A lone tryptophan marked one edge of the site on the target, a helix-turn-helix protein from Alphaproteobacteria. It lay in a loop, followed by a short helix, a turn and another helix.

Target sequence: MISIEQIRAARGLLGWSQTDLAEAAGRSLPTIKRLERESDDGSAVSEDVRDAVRAALEKAGVEFIPENGGGAGVRMRKRKR

Starting antibody Fv: VH: QVQLQESGPGLVKPSETLSLTCTVSGFSVSSADWHWVRQAPGKGLEWLGVIYRDGVTDYNTPFTSRLTISVDTSKNQFSLKLSSVTAADTAVYYCARLPTIGSHHWGQGTLVTVSS VL: EIVLTQSPDFQSVTPKEKVTITCRASQSISRHLHWYQQKPDQSPKLLIKHASELESGIPSRFSGSGSGTDFTLTINSLEAEDAATYYCQQYDDTPFTFGQGTKLEIK

The predicted pose of the binder on its target:
Amino acid sequence: MISIEQIRAARGLLGWSQTDLAEAAGRSLPTIKRLERESDDGSAVSEDVRDAVRAALEKAGVEFIPENGGGAGVRMRKRKR
Amino acid sequence: QVQLQESGPGLVKPSETLSLTCTVSGFSVSSADWHWVRQAPGKGLEWLGVIYRDGVTDYNTPFTSRLTISVDTSKNQFSLKLSSVTAADTAVYYCARLPTIGSHHWGQGTLVTVSS
Amino acid sequence: EIVLTQSPDFQSVTPKEKVTITCRASQSISRHLHWYQQKPDQSPKLLIKHASELESGIPSRFSGSGSGTDFTLTINSLEAEDAATYYCQQYDDTPFTFGQGTKLEIK
Repeated sequence: MISIEQIRAARGLLGWSQTDLAEAAGRSLPTIKRLERESDDGSAVSEDVRDAVRAALEKAGVEFIPENGGGAGVRMRKRKR
Repeated sequence: QVQLQESGPGLVKPSETLSLTCTVSGFSVSSADWHWVRQAPGKGLEWLGVIYRDGVTDYNTPFTSRLTISVDTSKNQFSLKLSSVTAADTAVYYCARLPTIGSHHWGQGTLVTVSS
Repeated sequence: EIVLTQSPDFQSVTPKEKVTITCRASQSISRHLHWYQQKPDQSPKLLIKHASELESGIPSRFSGSGSGTDFTLTINSLEAEDAATYYCQQYDDTPFTFGQGTKLEIK
């Protein structure tokens, strides 16, 4: 499960506002604000919202990196020409 | 193509409720976020609020107690109600689709005058 | 609330001259700012999105720049049809807000 910190960092990589993320995920701005305010607490925001946000960020080129010797992270995916 | 058209009474008495409808053509009202913006005569643009496609609303601070934005999917419309109006609410009212990605669409605007 | 302050409020300009309009935000909004043009009795028209991205169909004489708190709209060679009022608008956070407007007239 991706963390709220990974989501914030992914937005930062894209230069997206919370408004941009809400639009891309098909959700409201208050919903995105609630998601990002709830540090790692998934109980306040539905799984559907988290899935939509992840999908929108991945579609925009973000790659989520799980814990693997180092902490969890994010990076931009390389695209072939 | 996508068209937005405001409709409603052009004259409203003080203390009553201003009620406007925006009819959406060429696009499903359920598939976007919808805004209301107004402009008093000779003044600048003022954002009133938005209804998001999930039904959540956000209203500009001065209007939180008086403003209601709603959607009627069966008529492909969204609407504005502003209660307890005064002369300060006289303005041209615009409905709009203002995505961060893609084209913006504005209605032509409708003047609403608040007068006895 | 994020306040946008435009400068100047009004400018009378000669065709073919370069025009610069500024917009200052009361806090950082990154690049989350649009520019609109509004002619009398018309709805606002989007010119520039995301601070610097020219909207499809807008003449290339229009350009936008800036990030953070300071933004600029530039018209590099003014044409008579550019007489209008120009607004900046932030979409960083609700309530979304507009600048007070800059009116351009032709001398």

All structures and effects on binding described here were computed, not measured. Numbering is sequential along each chain, and residues without a VH or VL label belong to the target.

At the outset, CDR-H2 covered the turn and the helix beyond it, with VH Y52 against S28, L29 and P30. The VL loops reached S17, T19, L29 and K33. Each variant was built on and compared with the template, the best design up to that point.

The first variant, VH D54Y+D58M, replaced two CDR-H2 aspartates. VH D54 had hydrogen-bonded to the backbone and side chain of S28, while VH D58 only grazed P30. The pair was predicted to weaken binding. No reliable pose emerged. Losing the S28 bonds may have mattered, but the substitutions could not be judged separately.

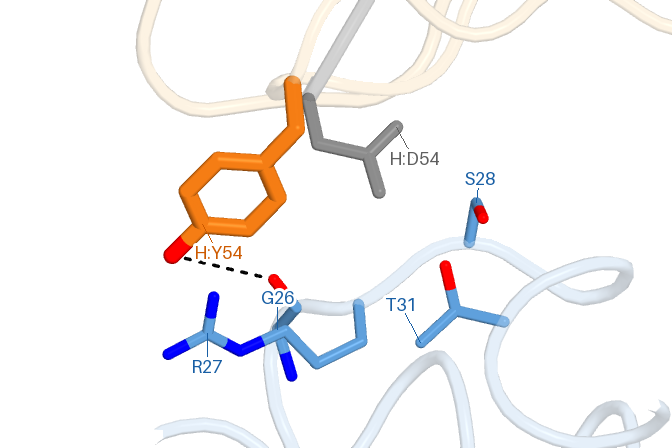
VH D54Y near G26, R27, S28 and T31, with the old side chain gray, the new one orange and target residues blue. Dashes in these pictures mark polar contacts in a single prediction; the text goes by what most predictions agree on, which may be fewer bonds.

VH S31E+R53Q changed a CDR-H1 serine with no lasting target contact and a CDR-H2 arginine resting on G26. This kept predicted affinity about the same, and the template stayed. The binder adopted a different pose, with VH Q53 skimming G26 and R27 and VH E31 still unengaged. The arginine's charge therefore seemed dispensable.

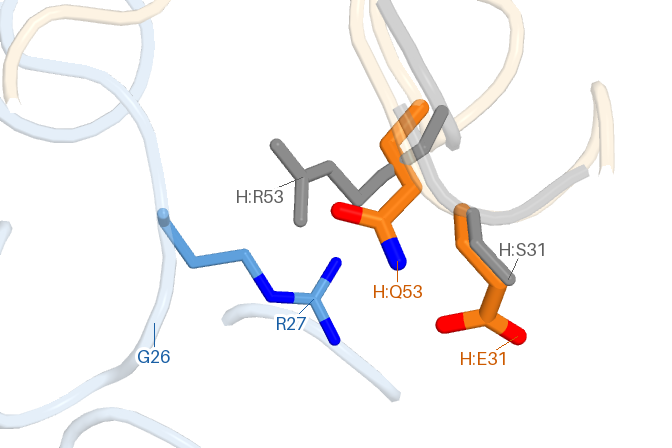
VH S31E+R53Q with target G26 and R27, the old binder laid onto the new pose.

In VH R53K + VL D92S, lysine replaced the arginine on G26, and serine replaced a CDR-L3 aspartate that brushed S17 and T19. The variant was predicted to perform worse than the template. It could not be placed with confidence, so contacts offered no explanation.

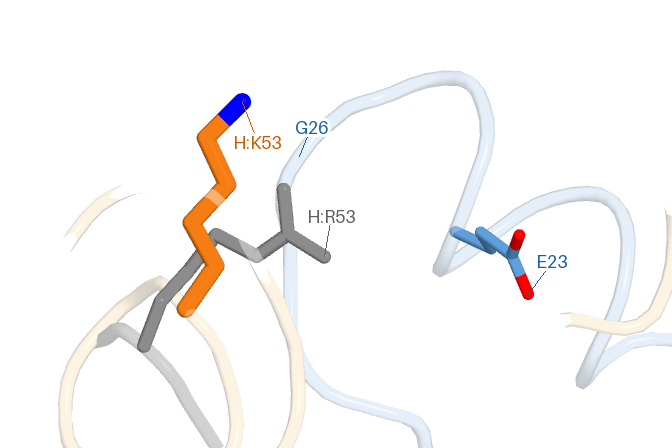
VH R53K beside target E23 and G26.

VH R53N+D54N put neutral amides in place of the charged residues touching G26 and S28. The complex was expected to be looser than the template's. Its pose was uncertain. Asparagine may have accepted hydrogen bonds from S28 less well than aspartate, though either substitution could have been responsible.

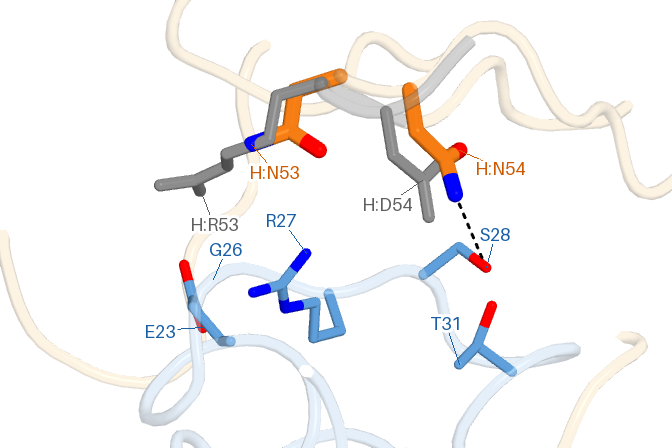
VH R53N+D54N with target E23, G26, R27, S28 and T31.

VH S31E was then tried alone, on the serine that had no steady partner. The computed verdict was essentially unchanged binding, and it was not kept. VH T100 gained packing against D20, but the glutamate itself found no lasting contact, probably explaining its small effect.

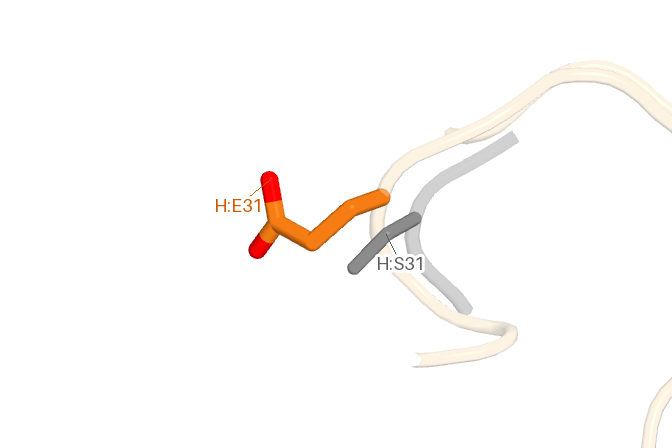
VH S31E, with no target residue close enough to be drawn.

VH T100A removed the CDR-H3 hydroxyl that hydrogen-bonded to D20 on the short helix. The prediction flagged a possible affinity loss. No dependable pose was found. Alanine's side chain cannot donate a hydrogen bond, which suggested that the threonine helped anchor the loop.

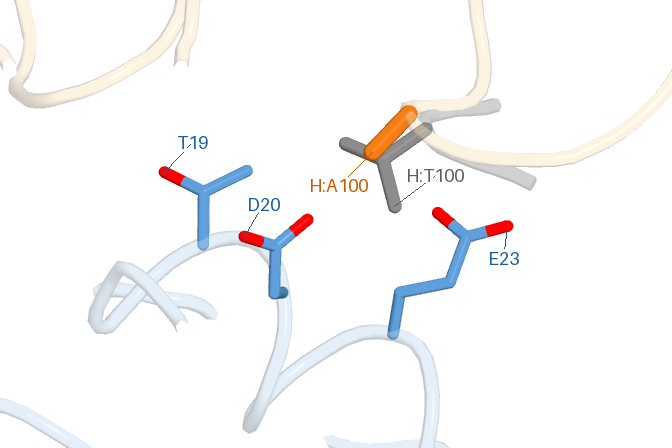
VH T100A laid onto the earlier design's pose, with target T19, D20 and E23.

VH D33F+R53V exchanged a CDR-H1 aspartate lying near the similarly charged E23, along with the arginine on G26. The pair was predicted to strengthen binding and became the template. VH F33 packed against A22 and E23, while VH V53 lightly touched G26. VH T100 gained packing on D20, whereas VH D54 and VL Y91 lost theirs on S28 and T19, respectively. Trading charge repulsion for a nonpolar contact plausibly helped, although this variant alone could not divide the credit.

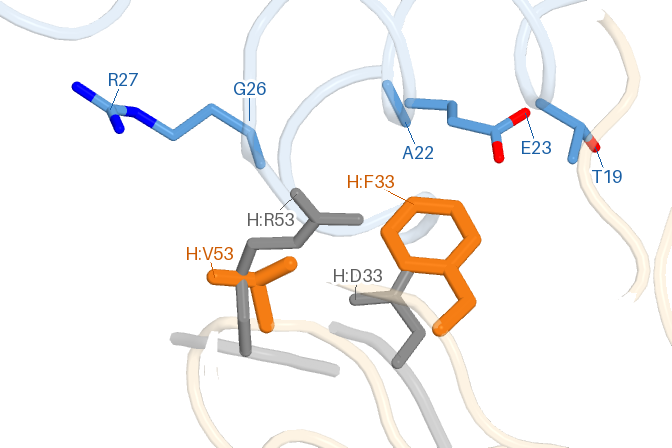
VH D33F+R53V with target T19, A22, E23, G26 and R27.

VH F33N swapped the ring lying on A22 and E23 for a small amide. This lowered predicted affinity. The asparagine scarcely reached E23. Since both side chains were neutral, the ring's packing appeared to contribute something beyond the removal of a charge.

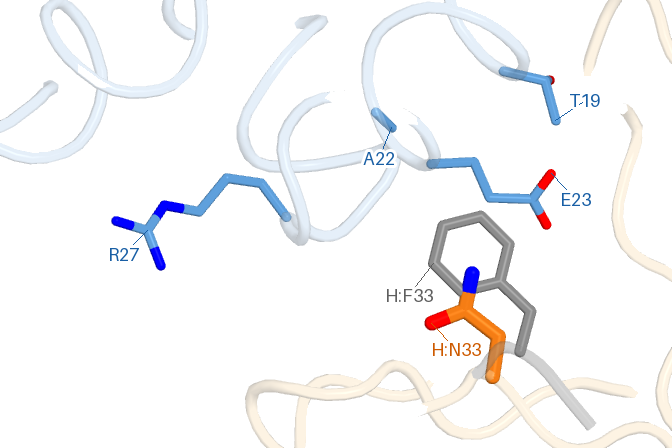
VH F33N facing target T19, A22, E23 and R27.

VL H32F altered a CDR-L1 histidine that, in this template, rested on S17 and hydrogen-bonded to the backbone of G15 and S17. The variant was predicted to outperform the template and was carried forward. Phenylalanine gave up those bonds and packed against W16 and S17. Nonpolar contact with the tryptophan was probably worth more than hydrogen bonds that water could also supply.

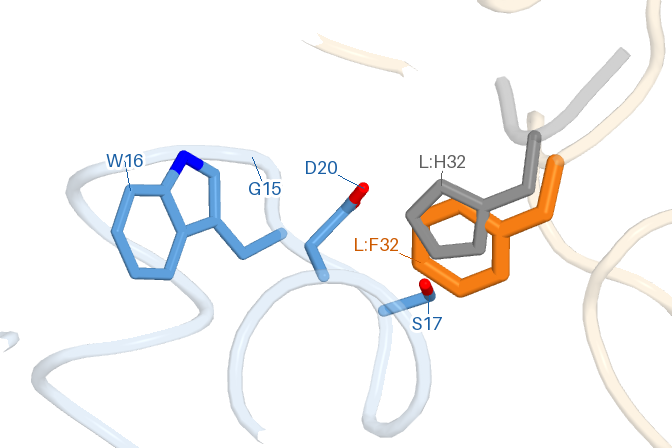
VL H32F with target G15, W16, S17 and D20.

VH V53R restored the original arginine where valine now sat against G26. The modelled complex was likely looser than the template's. Arginine packed on G26 too, so the contacts did not explain the difference. The compact valine may simply have cost less to hold still.

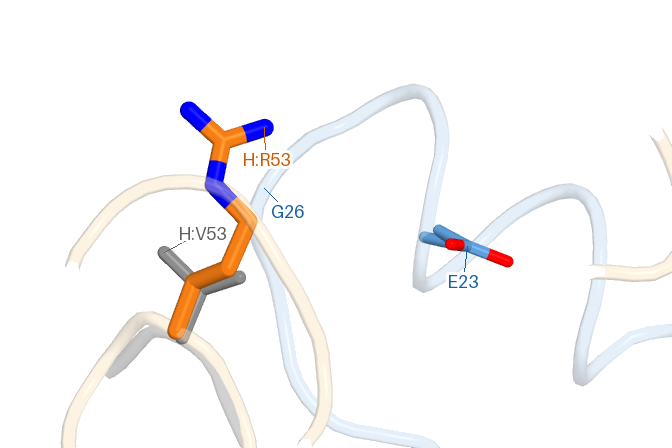
VH V53R near target E23 and G26.

VH F33N+D54E replaced the ring on A22 and E23 and lengthened the aspartate, which by then leaned on R27. The computed verdict was reduced binding. VH E54 packed on R27 and S28 and hydrogen-bonded to S28 and T31, but VH N33 hardly met E23. VH V53 also lost its packing on G26, as did VH I101 on W16. The added polar bonds apparently could not repay the lost packing, though the glutamate was never tested alone.

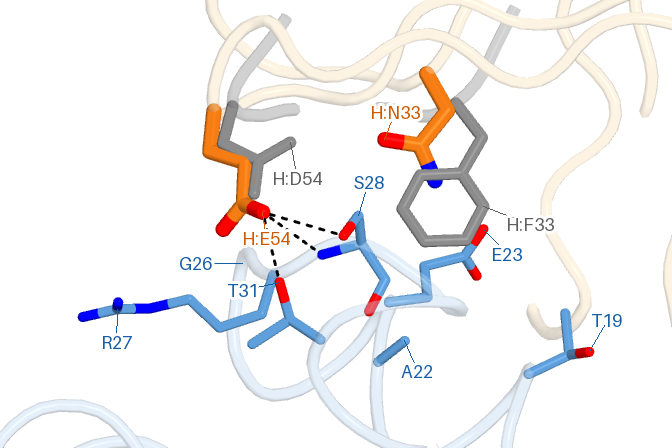
VH F33N+D54E with target A22, E23, R27, S28, T31 and their neighbours.

VH I101R put a positive charge in CDR-H3, where isoleucine had lain against W16. The prediction flagged a possible affinity gain, and the variant became the template. Arginine packed against D20, formed a salt bridge with it and hydrogen-bonded to the G15 backbone. Elsewhere, VH D58 gained packing on P30 and VL Y91 lost it on S17. The long cationic side chain probably suited a spot offering both a carboxylate and a backbone carbonyl.

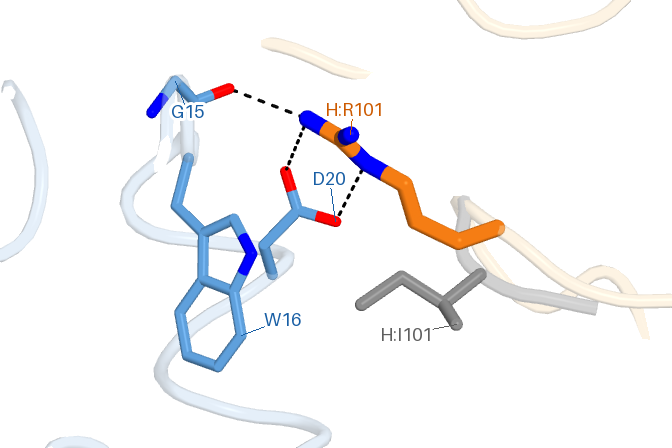
VH I101R with target G15, W16 and D20.

VH V56I enlarged a CDR-H2 valine that rested on S28 and P30. It was predicted to leave binding about the same and was not adopted. Isoleucine touched the same residues, while VH D58 lost its packing on P30. The extra carbon seemed to have little more surface to cover.

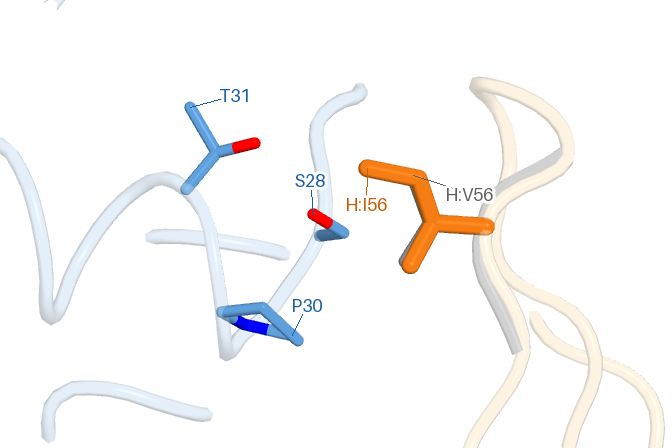
VH V56I beside target S28, P30 and T31.

VL F32Y added a hydroxyl to the ring against W16 and S17. This held predicted affinity roughly level, so phenylalanine stayed. Tyrosine kept the packing and hydrogen-bonded to the backbone of both residues, and VL D92 gained a backbone hydrogen bond to T19. As with histidine, polar bonds here seemed to add little, perhaps because they replaced bonds to water.

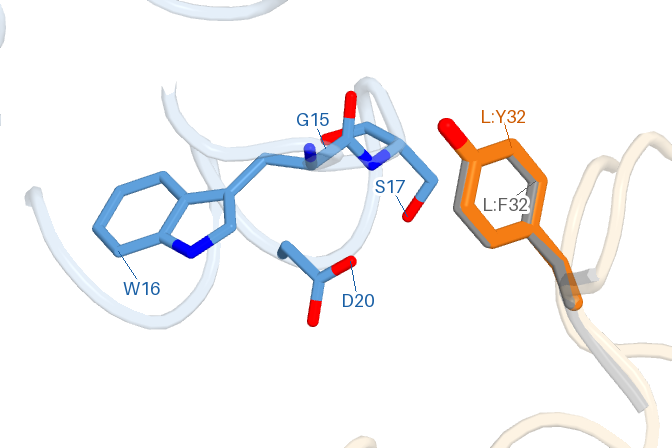
VL F32Y with target G15, W16, S17 and D20.

VH F33K + VL Y91K put lysines in place of the ring on A22 and E23 and a CDR-L3 tyrosine whose backbone hydrogen-bonded to T19. The variant was predicted to perform far worse than the template. It yielded no trustworthy pose. Any attraction to the acidic helix was presumably outweighed by losing one or both aromatic rings.

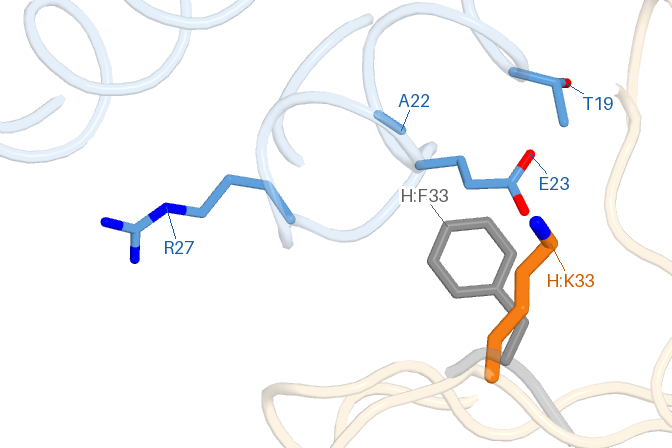
VH F33K with target T19, A22, E23 and R27.

The best design overall carried VH D33F+R53V+I101R and VL H32F. It had a confidently modelled interface and was predicted to bind far better than the starting antibody.

Final sequence: VH: QVQLQESGPGLVKPSETLSLTCTVSGFSVSSAFWHWVRQAPGKGLEWLGVIYVDGVTDYNTPFTSRLTISVDTSKNQFSLKLSSVTAADTAVYYCARLPTRGSHHWGQGTLVTVSS VL: EIVLTQSPDFQSVTPKEKVTITCRASQSISRFLHWYQQKPDQSPKLLIKHASELESGIPSRFSGSGSGTDFTLTINSLEAEDAATYYCQQYDDTPFTFGQGTKLEIK

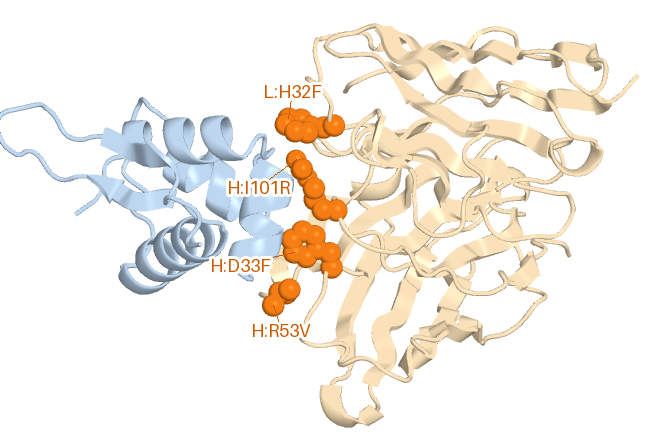
The final complex, with the target pale blue, the binder pale orange and side chains that differ from the start as orange spheres.

For this target, the predictions favored aromatic rings at VH 33, against A22 and E23, and at VL 32, where phenylalanine or tyrosine covered W16 and S17. They favored hydrogen-bond donors facing the acidic helix, with VH T100 bonding to D20 and E23 and VH R101 pairing with D20. At the turn, they preferred valine to arginine at VH 53 and accepted valine or isoleucine at VH 56. VH D54 held the S28 backbone, though its value was never isolated. VH Y52, VL F96 on L29 and the VL D93 salt bridge to K33 also supported the interface but went untested.

The predictions argued against small polar residues at VH 33, losing the VH T100 hydroxyl, and lysines together at VH 33 and VL 91. Extra hydrogen bonds alone did not reliably improve predicted binding.